The site on recombination endonuclease VII from Arthrobacter mobilis poses a mixed chemical problem. Charged side chains, nonpolar patches and loop backbone lie side by side, and a binder must cover them while making up for the water it displaces. Here an 89-residue helical minibinder is varied, and each variant is compared with the working design, the best so far. All structures and effects on binding come from computer prediction, not from laboratory measurement.

Target sequence: MVPLPEPWLKLNRAARDDKGNKQCTRCKRWLPESAFGSSKSAPDELKGHCRQCEADRLLLNKYGLTVEQYEALLAMQGGVCAICQKPPLEGVRLCVDHDHGCCDETYTCGQCVRGLLHADCNAALGYFNDSVDFLRAAIEYLTRGTIDLRDIDTQGEIA

Starting binder: SRRAFRLARAAFRTFMRILDKVDEEGEPFTEKDLRRLKRALQKLAGYPELNEVRERIIAAAERFLASGDDEDFNEIYDLLEELFVLARQ

Modelled complex:
Amino acid sequence: MVPLPEPWLKLNRAARDDKGNKQCTRCKRWLPESAFGSSKSAPDELKGHCRQCEADRLLLNKYGLTVEQYEALLAMQGGVCAICQKPPLEGVRLCVDHDHGCCDETYTCGQCVRGLLHADCNAALGYFNDSVDFLRAAIEYLTRGTIDLRDIDTQGEIA
Amino acid sequence: SRRAFRLARAAFRTFMRILDKVDEEGEPFTEKDLRRLKRALQKLAGYPELNEVRERIIAAAERFLASGDDEDFNEIYDLLEELFVLARQ
């Protein structure tokens, strides 16, 4: 087996700047240790890629989206959630929503993105099984008004 | 193409396993890792429009095997992003 170069591995994992920051081996930014996930097997017990670079990698693996494509999609939505029209929470990406009729697997085809949603807005669609019919029924329910409980107290007669 | 995109993702998943070893555990990139990546990329041989990017990935991986330089490692990553973009078309 050919000997492997050592300086890259040792230097990148141990180095800290004057403020104790670690350099991400992907983006090369010097970041606080809190920006790195744990790795019990690593010499400094921290991963080499920062949490942001991990998130970027998962975006690509799961949805086939580069960061540039995510930012373009966000810009197309005016920088806001496609449902509630509010901006993303500080420091948190919007969730990528896709057409479950196109891809029912965890990893999508990269062509069925519906848009970007807050986690809560995305979850709300899921509670209604992504059903337009259920969502329309919920709207109708909310608009029918309140029940006068006095009508119920007269043995169930309702005017 | 859906099939080309799926095969590109499989190559990226192979790379992610290598990345976990190299990045998380500080283990070296090996000739065995290079062979694994080449095998995943060979499955895309039926898509001539992807040949150039596949060859560039392999060349970057060969440079990384020799150098251990994180710039060569990041080039593999960058080229795999390009592979995804091209395979989706």
């Amino acid at each position: 087996m050919v000997p492997l170069p050592e300086p890259w591995l040792k230097l990148n994992r141990a180095a800290r700047d004057d403020k104790g920051n670690k350099q991400c081996t992907r983006c090369k930014r010097w970041l606080p240790e809190s920006a790195f996930g744990s790795s019990k097997s690593a010499p400094d017990e921290l991963k080499g890629h920062c949490r942001q670079c991990e998130a970027d990698r998962l975006l690509l693996n799961k949805y086939g989206l580069t960061v540039e494509q995510y930012e373009a999609l966000l810009a197309m939505q005016g920088g806001v959630c496609a449902i509630c029209q509010k901006p993303p929470l500080e420091g948190v990406r919007l969730c990528v929503d896709h057409d479950h009729g196109c891809c029912d697997e965890t990893y999508t085809c990269g062509q069925c993105v519906r848009g970007l949603l807050h986690a809560d807005c995305n979850a709300a669609l899921g509670y209604f099984n992504d059903s337009v019919d259920f969502l329309r029924a919920a709207i109708e329910y909310l608009t029918r008004g309140t029940i006068d409980l006095r009508d119920i107290d007269t043995q169930g007669e309702i005017a | 193409s859906r099939r080309a995109f799926r095969l590109a993702r499989a190559a990226f998943r192979t790379f992610m396993r290598i990345l976990d070893k190299v990045d998380e555990e500080g283990e070296p990139f090996t000739e065995k890792d290079l062979r694994r990546l080449k095998r995943a990329l060979q499955k895309l041989a039926g898509y001539p429009e992807l040949n150039e990017v596949r060859e560039r990935i392999i060349a970057a991986a060969e440079r990384f095997l020799a150098s251990g330089d994180d710039e060569d490692f990041n080039e593999i990553y960058d080229l795999l992003e390009e592979l995804f973009v091209l395979a989706r078309q």

Binder F5, in helix 1, rests against target G64, C109 and G110. Judge the F5M variant: does predicted binding drop?

Result: Yes, it drops. Methionine keeps only the contact with C109. Glycines leave their backbone exposed, and a flat ring probably covers it better than a flexible chain.

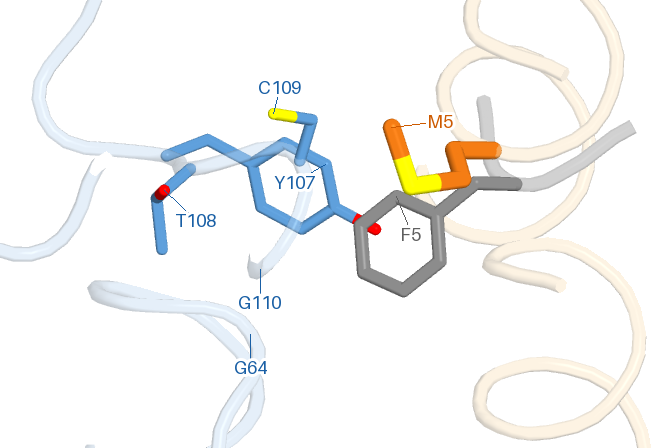
F5M beside target G64, C109 and G110, with the old side chain gray, the new one orange and target residues blue. Throughout, dashed lines are the polar contacts of just the one model drawn; a bond that most other predictions lack is treated as absent in the text.

Binder R88, at the end of helix 4, hydrogen-bonds to target Q69, Q111 and the G64 backbone, and lies against G110. If R88A were the only change, would predicted binding remain the same?

Result: No, it would decrease. Alanine merely grazes Q111, apparently lacking the reach and the donor groups to engage these loops.

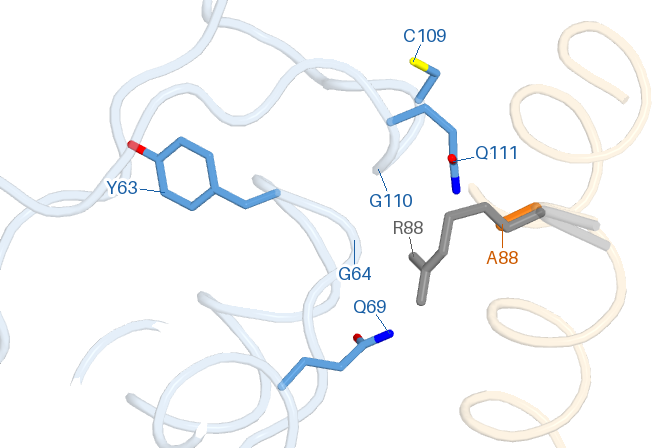
R88A with target G64, Q69, G110 and Q111.

In binder helix 1, E24 forms a salt bridge with target K47 and a backbone hydrogen bond to S39, while E25 just brushes target S41. Do E24D and E25R together hurt or help predicted binding?

Result: They help, and both enter the working design. D24 gives up the salt bridge but still touches K47 and bonds to the target's G48 backbone, while R25 settles against S41. This variant alone cannot divide the credit.

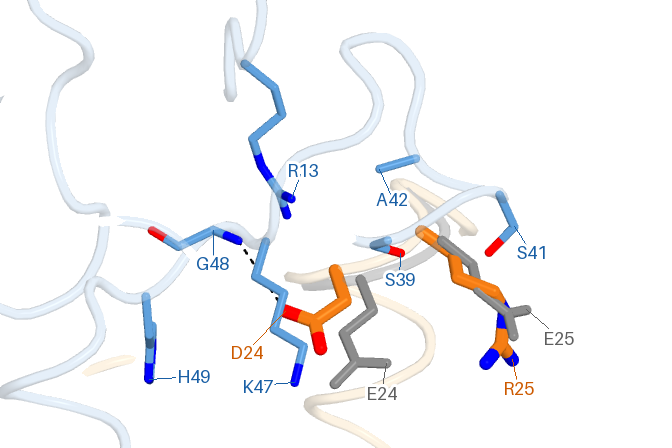
E24D and E25R near target S39, S41, K47 and G48.

Binder F5 still covers target G64, C109 and G110. Judge F5V: does modelled binding fall?

Result: Yes, it falls. Valine touches target Y107 instead and leaves the original patch. Like methionine, it is nonpolar, which suggests that this position also needs the ring's size and shape.

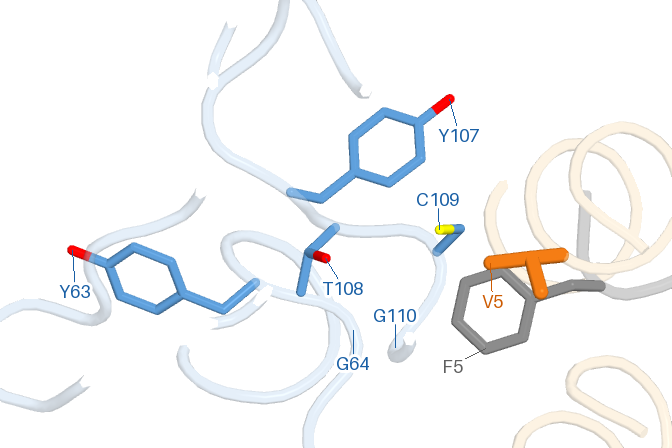
F5V with target G64, Y107, C109 and G110.

Binder N74, in helix 4, lies against target R26 and hydrogen-bonds to the backbone of T25 and R26. With N74L alone, would predicted binding stay the same?

Result: No, it would decrease sharply. Leucine still touches R26, but the hydrogen bonds are gone. Although similar in size to asparagine, it likely covers polar backbone without offering it a partner.

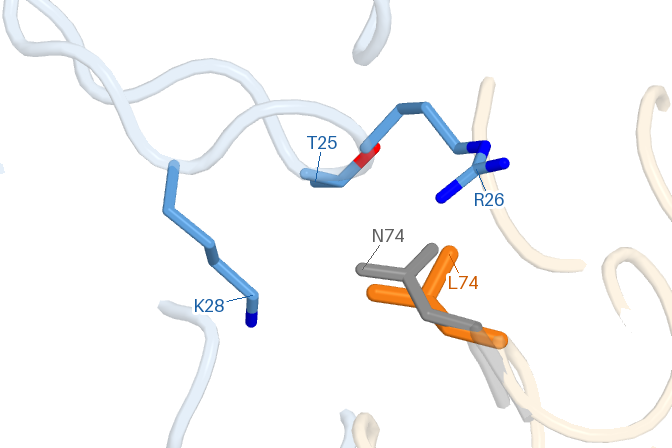
N74L beside target T25, R26 and K28.

Binder R9, in helix 1, bonds to the backbone of target N61 and T108 and leans on Y107. Does R9F hurt or help computed binding?

Result: It hurts. The ring contacts N61 and Y107 but cannot donate hydrogen bonds, and binder F5 slips off target G64 and G110. Arginine seems to help secure this end of the helix.

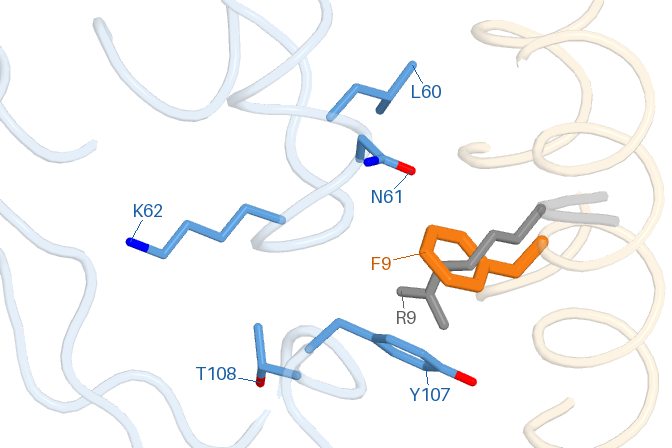
R9F among target N61, Y107 and T108.

Binder M16, midway along helix 1, contacts target R57 and N61. Judge M16E: does predicted binding drop?

Result: No, it holds about steady, and M16 stays. Glutamate makes a salt bridge with R57 and a hydrogen bond to N61. These may only repay the cost of taking a charge out of water.

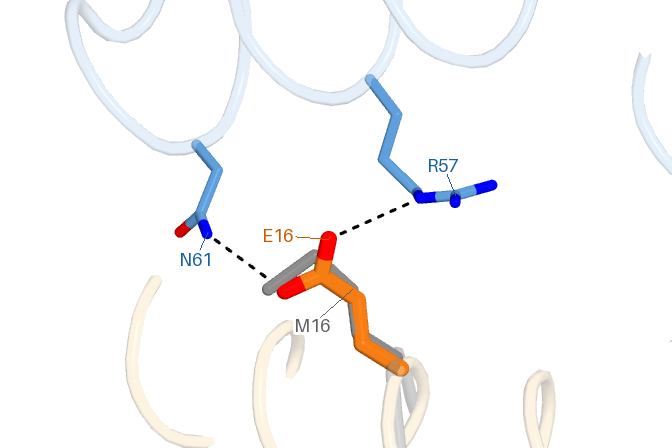
M16E with target R57 and N61.

Binder D24 touches target K47 and bonds to the G48 backbone. If D24E were the only difference, would modelled binding remain the same?

Result: Yes, roughly, and D24 is retained. Glutamate recovers the K47 salt bridge and the S39 bond, but approaches the like-charged target E54. Since either acid serves, the earlier predicted gain probably comes from E25R.

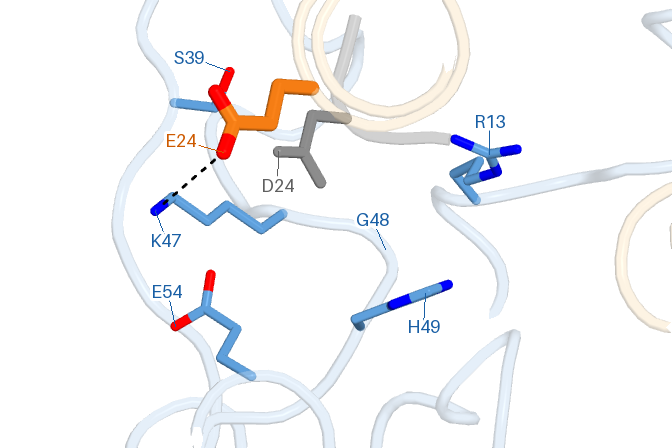
D24E near target S39, K47, G48 and E54.

Binder F73, in helix 4, has no lasting contact with the target. Does F73K hurt or help predicted binding?

Result: It helps, and K73 joins the working design. Lysine hydrogen-bonds to both the side chain and the backbone of target T25. Binder D24 also gains a bond to target S39, and R25 to S41. These gains appear to outweigh lysine's closeness to the positive target R13.

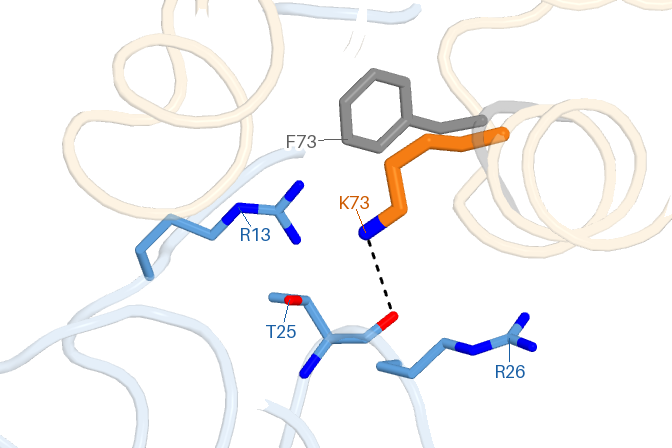
F73K with target R13, T25 and R26.

Binder L65, in helix 3, grazes target W8, while binder R88 now bonds to the backbone of target G64 and G110, and to Q111. Judge L65R with R88N: does computed binding drop?

Result: Yes, it drops. R65 bonds to W8 through its backbone, and N88 holds G110 and Q111 but loses G64. Asparagine's shorter reach may contribute, though the substitutions are not separated here.

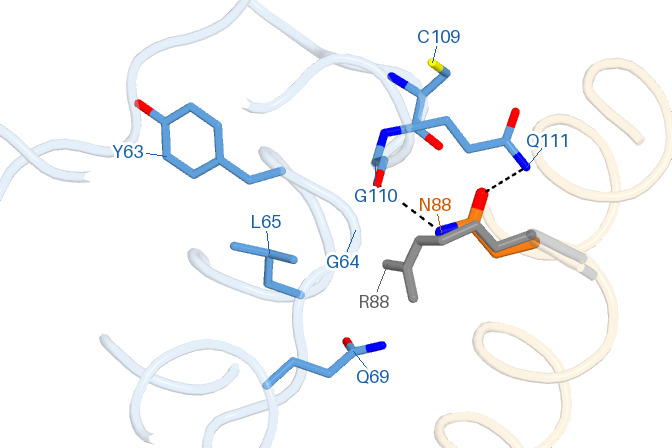
R88N with target G64, G110 and Q111.

Binder L19, in helix 1, only skims target R57, and binder A66, in helix 3, skims target P7. With L19E and A66E together, would predicted binding be unchanged?

Result: No, it would fall steeply. Neither glutamate finds a steady partner, and binder R25 loses its bond to target S41. Unpaired charges may disturb the binder's own packing, but the contacts do not explain so large a loss or assign it to either substitution.

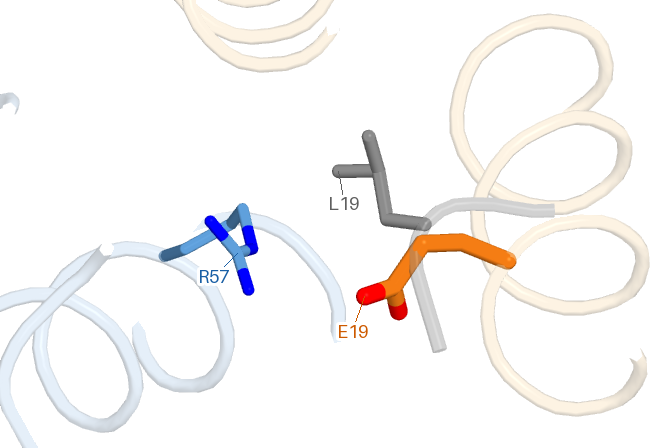
L19E beside target R57.

Binder F29, in the loop after helix 1, sits against target W8. Does F29V hurt or help modelled binding?

Result: It hurts. Valine still reaches W8, but binder V22 and D23 lose interactions with target R13, and D24 with S39. The larger ring may brace the neighbouring end of helix 1.

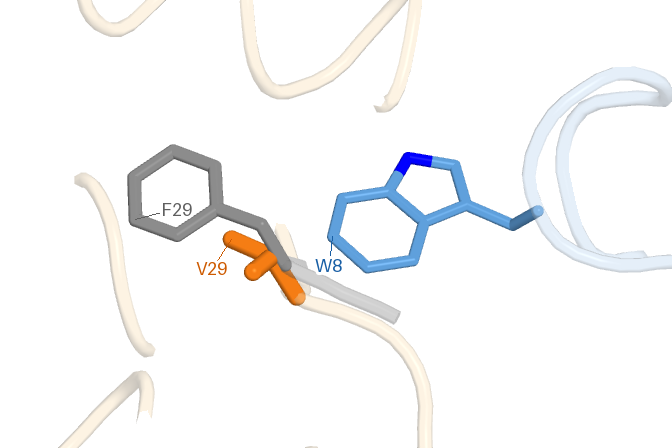
F29V beside target W8, with the old binder laid onto the new pose.

Binder F29 meets target W8, and binder N74 bonds to the backbone of target T25 and R26. Judge F29L with N74L: does predicted binding drop?

Result: Yes, by a wide margin. The leucines touch W8 and R26 respectively, but position 74 again loses its hydrogen bonds. N74L alone already brings a large predicted loss, so the effect of F29L remains unclear.

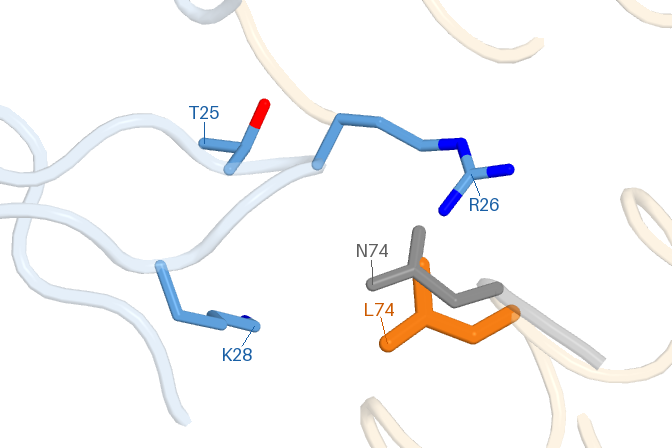
N74L with target T25, R26 and K28.

Binder F5 and R88 both contact target G64 and G110, with F5 also on C109 and R88 on Q111. With F5M and R88N together, would computed binding remain the same?

Result: No, it would decrease. M5 keeps only C109 and N88 only Q111. Neither now engages the glycines, a plausible reason for the decline.

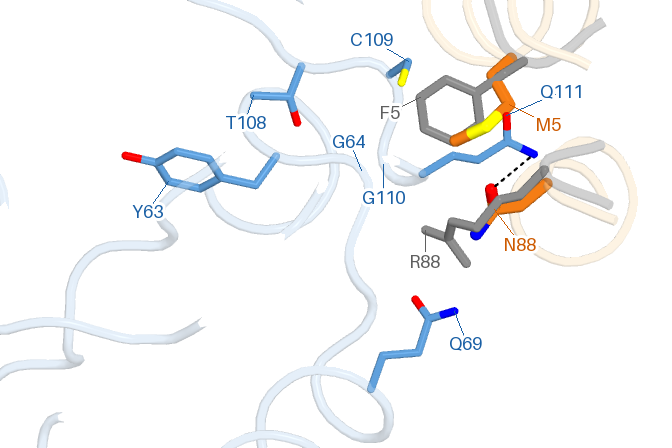
F5M and R88N around target G64, C109, G110 and Q111.

Binder R88 links target G64 with G110 and Q111. Does R88N on its own hurt or help predicted binding?

Result: It hurts greatly. Asparagine retains just a bond to Q111, and binder R2, F5 and R9 lose contacts too. Like alanine, it seems too short to span the loops. The contacts do not establish why it fares worse alone than when paired with L65R or F5M.

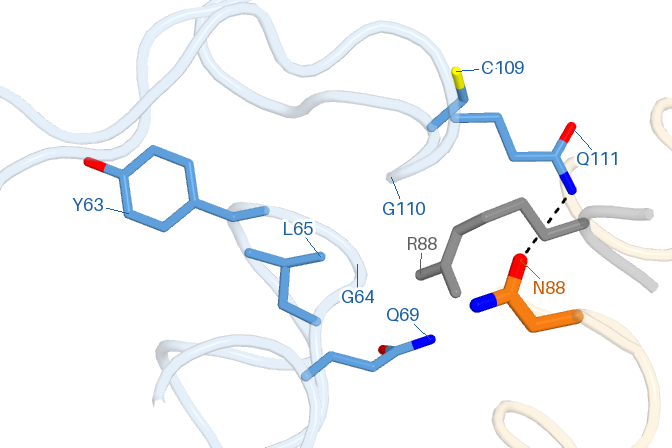
R88N near target G64, G110 and Q111.

In binder helix 1, F12 lies across target R57, L60 and N61, and M16 meets R57 and N61. Judge F12Y with M16W: does modelled binding drop?

Result: Yes, it drops. Y12 loses R57, while W16 touches the same residues as methionine. The added bulk may fit poorly against the target helix, but neither substitution can be blamed individually.

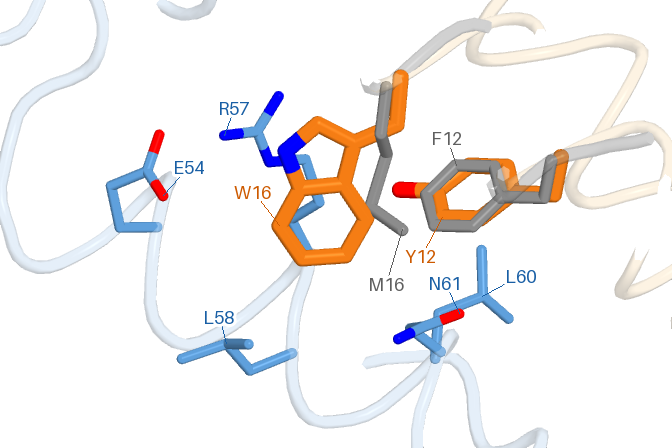
F12Y and M16W against target R57, L60 and N61.

The best design overall carries E24D, E25R and F73K. It has a confidently modelled interface and is predicted to bind better than the starting design.

Final binder: SRRAFRLARAAFRTFMRILDKVDDRGEPFTEKDLRRLKRALQKLAGYPELNEVRERIIAAAERFLASGDDEDKNEIYDLLEELFVLARQ

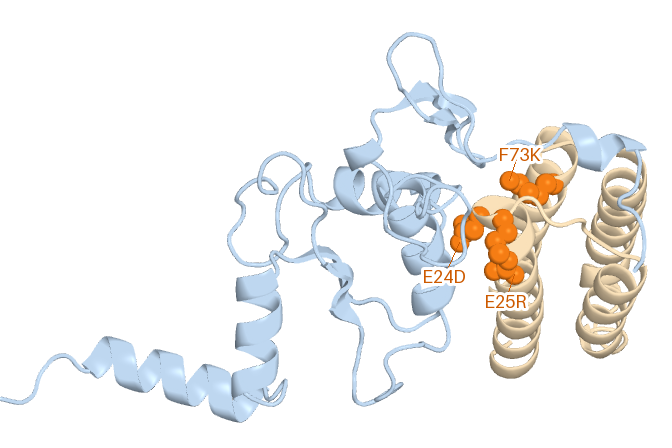
The whole final complex, with the target pale blue, the binder pale orange and side chains that differ from the start as orange spheres.

The predictions favor a binder that supplies hydrogen-bond partners to this target's backbone. That means long arginines at binder positions 9 and 88, for the region around target N61, G64, T108 and G110. It also means asparagine at 74 and lysine at 73, for the loop holding target T25 and R26. Arginine is favored at binder 25, beside target S41, while either acid suits 24.

For packing, the predictions favor phenylalanine at binder 5, over the target's glycines and C109, and at 29, against target W8. Binder F12 and M16 cover the target helix around R57 and N61, and glutamate is tolerated at 16.

The changes to avoid are nonpolar replacements at binder 9 or 74, short side chains at 88, smaller ones at 5, valine at 29, and the paired substitutions that enlarge 12 and 16 or put acids at 19 and 66. A new salt bridge does not by itself assure better predicted binding.